Self-Study Problems: An Antibody Fv at a TonB C-Terminal Domain

The target is a TonB C-terminal domain-containing protein from a bacterial candidate phylum. The site poses a mixed chemical problem. Greasy and aromatic residues (Y43, L48, L63, W101, P120) lie among basic ones (R56, K122, R128), with acidic E61 and E118 close by. A binder must bury the first group, answer the charge of the second and satisfy exposed backbone.

Target sequence: MIRRALAVLCLTALVAPCAAQDEVIRLPPIEVRAPYPLVPAQYRDTPLPPYPSAAREQRVEGLVLLDVDVRADGSVGDVRLKRTSGSPELDDAALQTVKRWTFLPAKRGPRAVESWVEVPVKFSLSAR

Starting antibody, heavy chain (VH) and light chain (VL): VH: EVQLVESGGGLVQPGGSLRLSCAASGFTISDYSMHWVRQAPGKGLEWVASINPDEDATSYADSVKGRFTISADTSKNTAYLQMNSLRAEDTAVYYCARLSVGNAFDNSFDYWGQGTLVTVSS VL: DIQMTQSPSSLSASVGDRVTITCRASQSIYDFLAWYQQKPGKAPKLLIYSVNYLQSGVPSRFSGSRSGTDFTLTISSLQPEDFATYYCQQSLDNTITFGQGTKVEIK

Binder residues carry the label VH or VL and are numbered sequentially along each chain. All structures and outcomes here are computed at the binding interface, not measured in a laboratory. Each design alters the best design so far, which at first is the starting antibody.

1. Problem: VH N52D (CDR-H2) turns an amide into an acid, and VL Y30M (CDR-L1) replaces a phenol with a flexible thioether. How does the pair fare?
Solution: This design is expected to be a much weaker binder, so neither change is kept. VH N52 hydrogen-bonds to the backbone of the target's L125 and packs against S126. VL Y30 packs on the target's L63, L65 and P120 and hydrogen-bonds to R83. The model finds no reliable placement for the new pair, so their contacts cannot be read. Methionine lacks both ring and hydroxyl, which may matter, but the two changes are not separated.

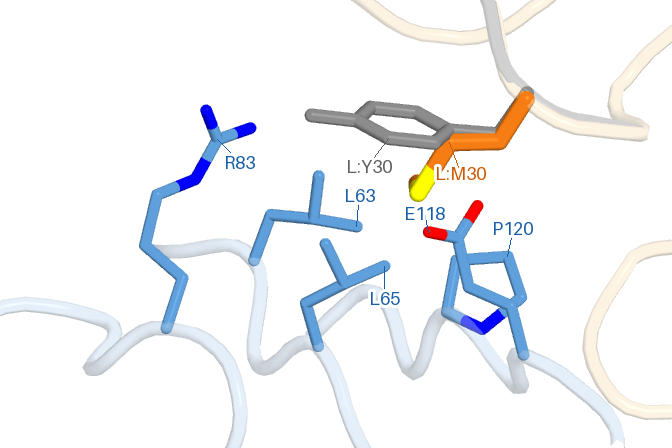
Close-up of VL Y30M laid onto the earlier design's pose, with the old side chain gray, the new one orange and target residues L63, L65, R83, E118 and P120 blue. Dashes in these pictures mark polar contacts in a single prediction; some don't hold up in repeat predictions, and the text doesn't count them.

2. Problem: VH N103R (CDR-H3) adds a positive charge, while VL F32D (CDR-L1) swaps an aromatic ring for a small acid. What follows?
Solution: Predicted affinity falls sharply, and the starting antibody remains the best design so far. VH N103 only grazes the target's T46 and L48, whereas VL F32 packs on L63, P120 and K122. The altered complex has no trustworthy pose. Aspartate cannot replace the ring's greasy surface, a likely part of the loss, though the arginine may contribute.

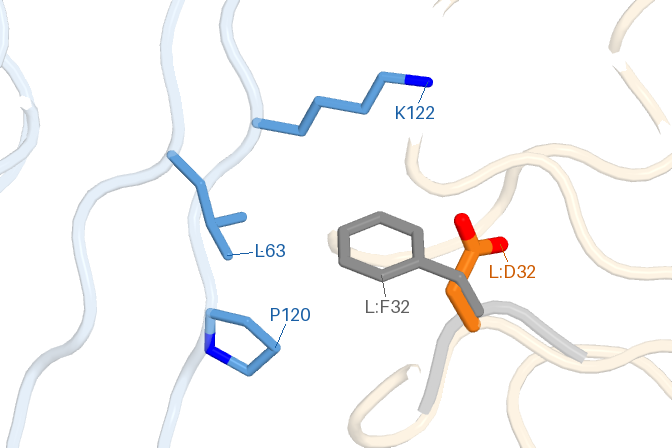
Close-up of VL F32D laid onto the earlier design's pose, with target residues L63, P120 and K122.

3. Problem: VL Y30W is made alone. It keeps an aromatic side chain but enlarges it and removes the phenol hydroxyl. Is that a fair exchange?
Solution: The design ranks far worse in the predictions, and the change is dropped. The original tyrosine packs on the target's L63, L65 and P120 while hydrogen-bonding to R83. With tryptophan, the predicted complex is too uncertain to show what replaces those contacts. Aromaticity alone seems not to be enough here; the extra bulk or the missing hydroxyl may be to blame.

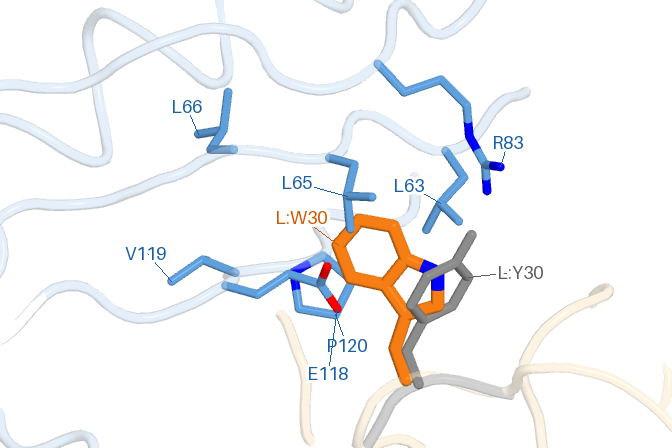
Close-up of VL Y30W laid onto the earlier design's pose, with target residues L63, L65, L66, R83, E118, V119 and P120.

4. Problem: VH N103S shortens a polar side chain, and VL F32L exchanges the ring for a smaller, still greasy group. Does the pair help or hurt?
Solution: It is predicted to diminish binding greatly, and the starting antibody still leads. VH N103 has only glancing contact with the target's T46 and L48, while VL F32 covers L63, P120 and K122. No dependable arrangement emerges for either new residue. Leucine is hydrophobic but lacks the flat ring, which may explain part of the loss; the serine's share is unknown.

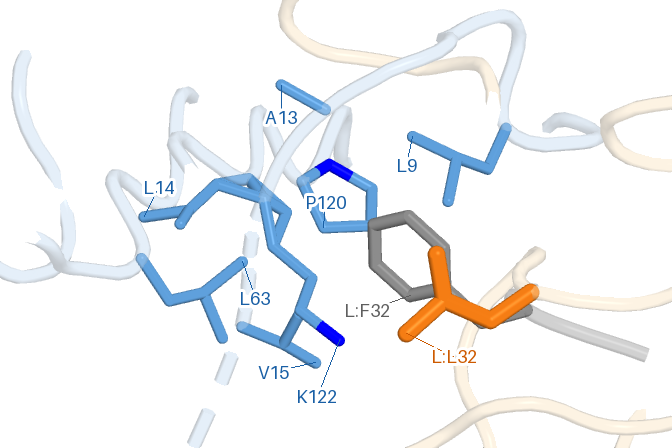
Close-up of VL F32L with target residues L9, A13, L14, V15, L63, P120 and K122.

5. Problem: VL Y30D places an acid in CDR-L1, and VL S91W puts a large aromatic in CDR-L3. What is the combined effect?
Solution: This is expected to be a far weaker binder, and both changes are set aside. VL Y30 packs on the target's L63, L65 and P120 and hydrogen-bonds to R83; VL S91 offers a backbone hydrogen bond to K122. The new contacts cannot be resolved with confidence. Aspartate forfeits the tyrosine's aromatic surface, but the bulky tryptophan could be equally harmful.

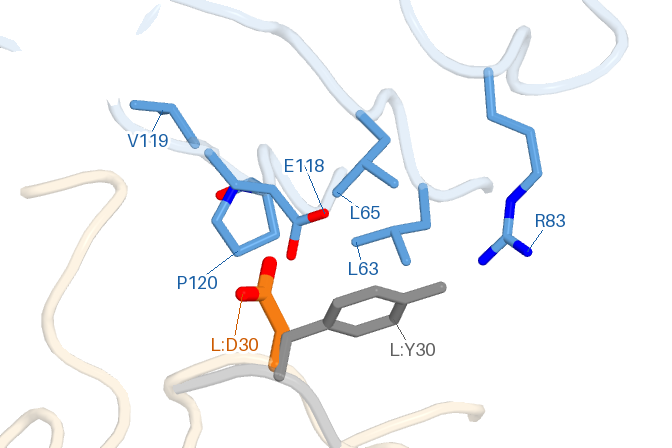
Close-up of VL Y30D laid onto the earlier design's pose, with target residues L63, L65, R83, E118, V119 and P120.

6. Problem: VL D31Q (CDR-L1) replaces an acid with a longer, neutral amide. What does losing the charge do?
Solution: It is predicted to boost binding strongly, and Q31 is carried forward in the new best design so far. VL D31 merely brushes the target's Y43 and P120; Q31 packs on both and hydrogen-bonds to Y43. Elsewhere, VH A104 gains packing on L48 and VH N107 a hydrogen bond to K122, although VL F32 gives up L63. Greater reach without a negative charge probably suits this spot.

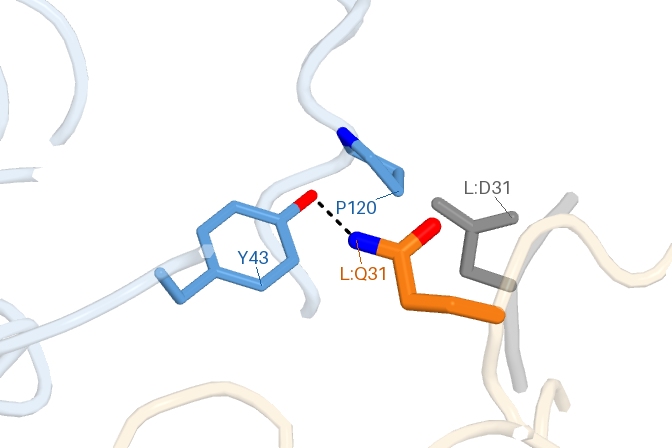
Close-up of VL D31Q with target residues Y43 and P120.

7. Problem: VL Q31E keeps roughly the same length but brings back a negative charge. Does shape or charge matter more?
Solution: The design ranks far worse in the predictions, so Q31 stays. E31 retains the hydrogen bond to the target's Y43 but loses its packing on Y43 and P120. VH A104 also leaves L48, and VH N107 loses its hydrogen bond to K122. Since the lengths are so similar, the negative charge is the likelier culprit.

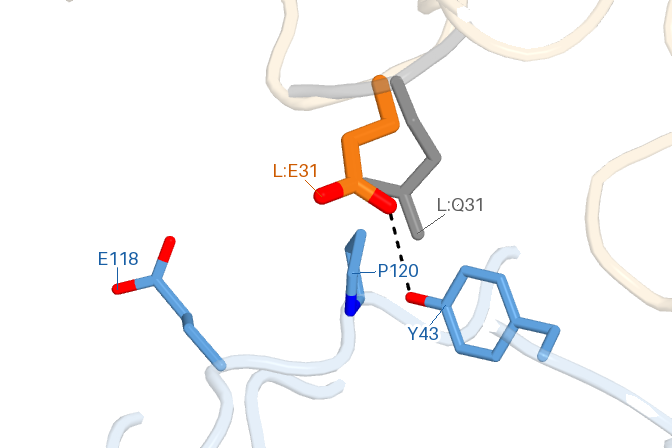
Close-up of VL Q31E with target residues Y43, E118 and P120.

8. Problem: VL L92P (CDR-L3) swaps a flexible greasy side chain for a compact, rigid one. Can the loop accept it?
Solution: Predicted affinity falls by a wide margin, and L92 is retained. L92 packs on the target's L63, while P92 has only a marginal contact with K122. VL F32 regains L63, but VH A104 loses L48 and VH N107 loses its hydrogen bond to K122. Proline's smaller greasy surface and its rigidity may both count against it.

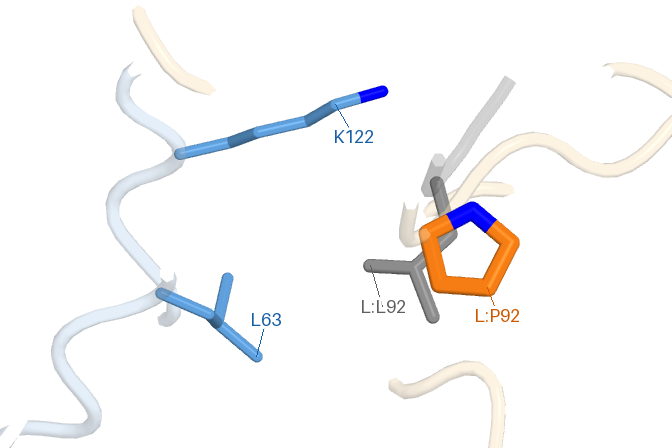
Close-up of VL L92P with target residues L63 and K122.

9. Problem: VH E55D (CDR-H2) preserves the negative charge but shortens the side chain by one carbon. Is the charge sufficient?
Solution: The shorter acid is expected to reduce affinity severely, so E55 stays. E55 forms a salt bridge with the target's R56, packs on R56 and L125, and gives a backbone hydrogen bond to R59. D55 holds no lasting contact with the target. Aspartate is probably too short to keep the salt bridge, so reach appears to matter as well as charge.

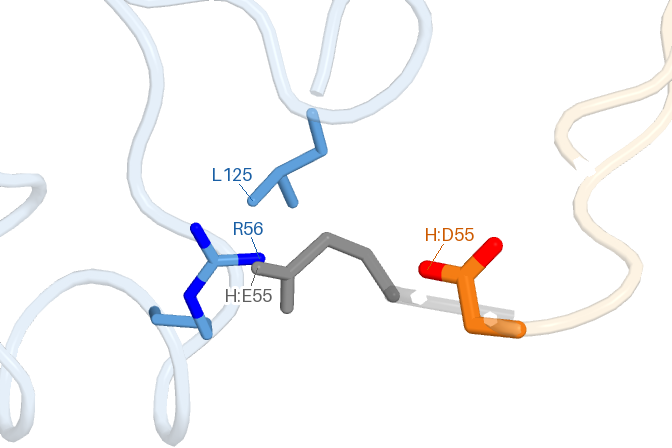
Close-up of VH E55D with target residues R56 and L125.

10. Problem: VH A104M (CDR-H3) extends a tiny side chain into a long, greasy one, and VL I96F (CDR-L3) introduces a ring. What do they do together?
Solution: The pair is predicted to boost binding, and both changes enter the best design so far. A104 packs on the target's L48 and W101; M104 keeps these and adds P49, V121 and K122. F96 packs on A127, where I96 has no steady contact. More buried hydrophobic surface is a reasonable explanation, but the two contributions cannot be divided.

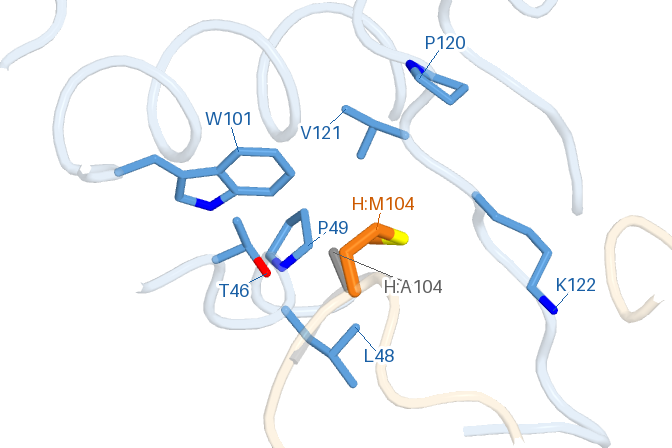
Close-up of VH A104M with target residues T46, L48, P49, W101, P120, V121 and K122.

11. Problem: VH S33M (CDR-H1) trades a small polar residue for a large greasy one, and VL Y53G (CDR-L2) removes a whole side chain. How does this rank?
Solution: It ranks far worse in the predictions, and neither change is kept. S33 hydrogen-bonds to the backbone of the target's S126 and packs on A127; M33 packs on both but loses the hydrogen bond. G53 loses the tyrosine's hydrogen bond to the backbone of Y43. VH N52 and E55 also lose contacts, to R128 and R56. Methionine's bulk may disturb its neighbors, though the glycine could share the blame.

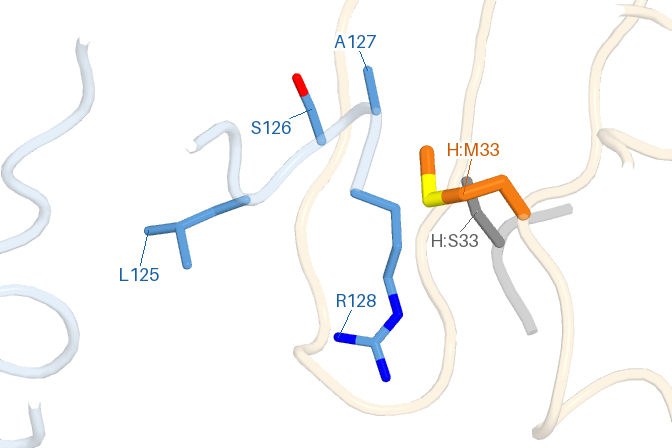
Close-up of VH S33M with target residues L125, S126, A127 and R128.

12. Problem: VH G102F (CDR-H3) adds a large aromatic ring where there was no side chain. Does the ring find a use?
Solution: Predicted affinity is essentially unchanged, so G102 stays. The glycine skims the target's T46, P47 and L48, and the phenylalanine touches P47 and L48 just as lightly. A ring that buries little against the target would be expected to add little.

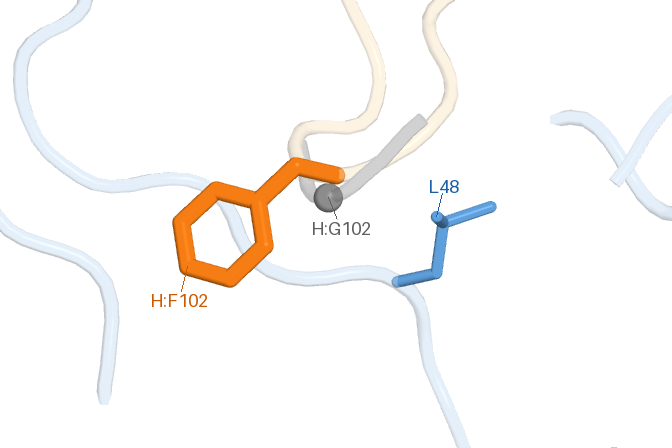
Close-up of VH G102F with target residue L48.

13. Problem: VH N107D (CDR-H3) turns an amide into an acid, and VL Y53L (CDR-L2) replaces a phenol with a greasy chain. What is the net result?
Solution: This design is expected to be a stronger binder, and both changes are carried forward. N107 hydrogen-bonds to the target's K122; D107 forms salt bridges with K122 and R128 and packs on R128. L53 gives up the tyrosine's hydrogen bond to the backbone of Y43 and finds no steady replacement. Opposite charges make D107 the more plausible source of the gain, but the pair is not separated.

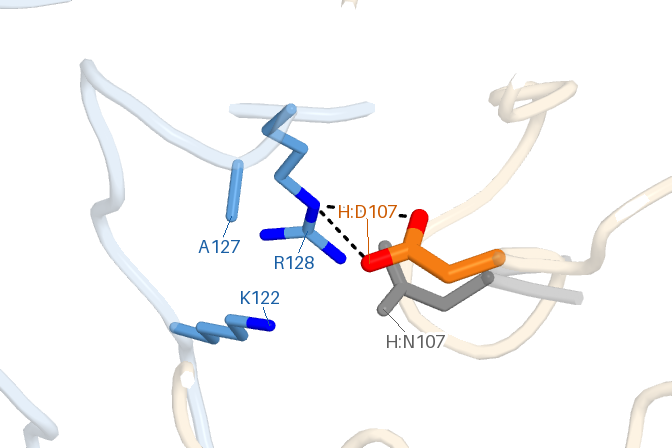
Close-up of VH N107D with target residues K122, A127 and R128.

14. Problem: VH I51V (CDR-H2) trims a greasy side chain slightly, and VH V101T (CDR-H3) introduces a hydroxyl. Do such modest changes register?
Solution: The design is predicted to bind about as well as before, and neither change is adopted. Residue 51 grazes the target's S126 in both versions. T101 packs on R128, where V101 has no steady contact, but VH N52 loses a backbone hydrogen bond with S126. That gain and loss may roughly cancel.

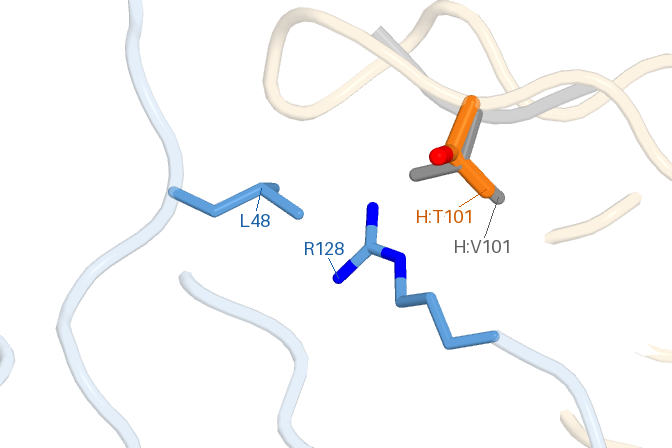
Close-up of VH V101T with target residues L48 and R128.

15. Problem: VH S33A (CDR-H1) removes only a hydroxyl. Is that hydroxyl needed?
Solution: Predicted affinity holds steady, and S33 is kept. Serine and alanine both pack on the target's A127 and R128. VH H35 gains a hydrogen bond to the backbone of A127, while VH S59 loses one to S126. In this design the serine hydroxyl makes no hydrogen bond to the target, so its removal plausibly costs little.

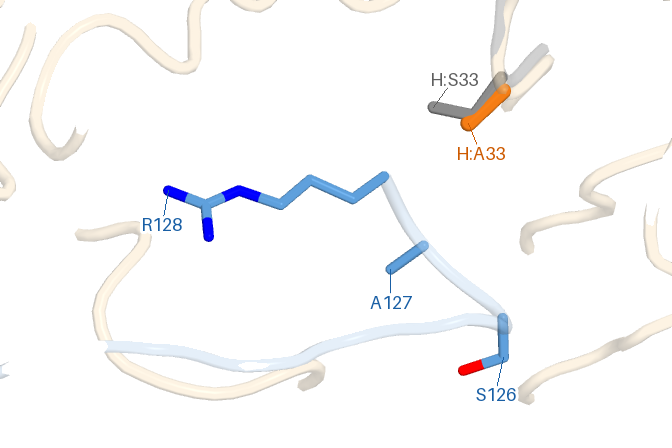
Close-up of VH S33A with target residues S126, A127 and R128.

The overall best is the design from problem 13. It carries VH A104M and N107D with VL D31Q, Y53L and I96F, and is predicted to bind far better than the starting antibody.

Final antibody, VH and VL: VH: EVQLVESGGGLVQPGGSLRLSCAASGFTISDYSMHWVRQAPGKGLEWVASINPDEDATSYADSVKGRFTISADTSKNTAYLQMNSLRAEDTAVYYCARLSVGNMFDDSFDYWGQGTLVTVSS VL: DIQMTQSPSSLSASVGDRVTITCRASQSIYQFLAWYQQKPGKAPKLLIYSVNLLQSGVPSRFSGSRSGTDFTLTISSLQPEDFATYYCQQSLDNTFTFGQGTKVEIK

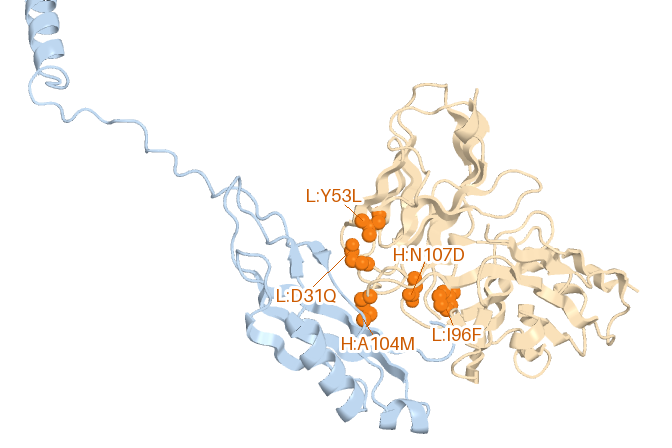
The whole final complex, with the target pale blue, the binder pale orange and the side chains that differ from the start as orange spheres.

What this target wants from a binder

The predictions favor a light chain that covers the target's L63, L65 and P120. Tyrosine suits VL 30: tryptophan alone fails there, and methionine and aspartate fail in company. VL 32 appears to want phenylalanine, though both replacements came with a change at VH 103. VL 92 favors leucine over proline. At VL 31 a neutral glutamine is preferred, and both acids tried there rank far lower.

On the heavy chain, negative charge helps where it meets a basic partner. VH 55 needs glutamate's full length to reach the target's R56, and aspartate at VH 107 probably helps by pairing with K122 and R128. A long, greasy residue at VH 104 likely gains from L48 and W101, though it arrived together with VL F96. VH 33 accepts serine or alanine; methionine is best avoided there, with some doubt because VL Y53G accompanied it.

The predictions advise against acids at VL 31, shortened acids at VH 55 and lost aromatic surface at VL 30 and 32. They also suggest that enlarging a side chain with only glancing contact, as at VH 102, brings little.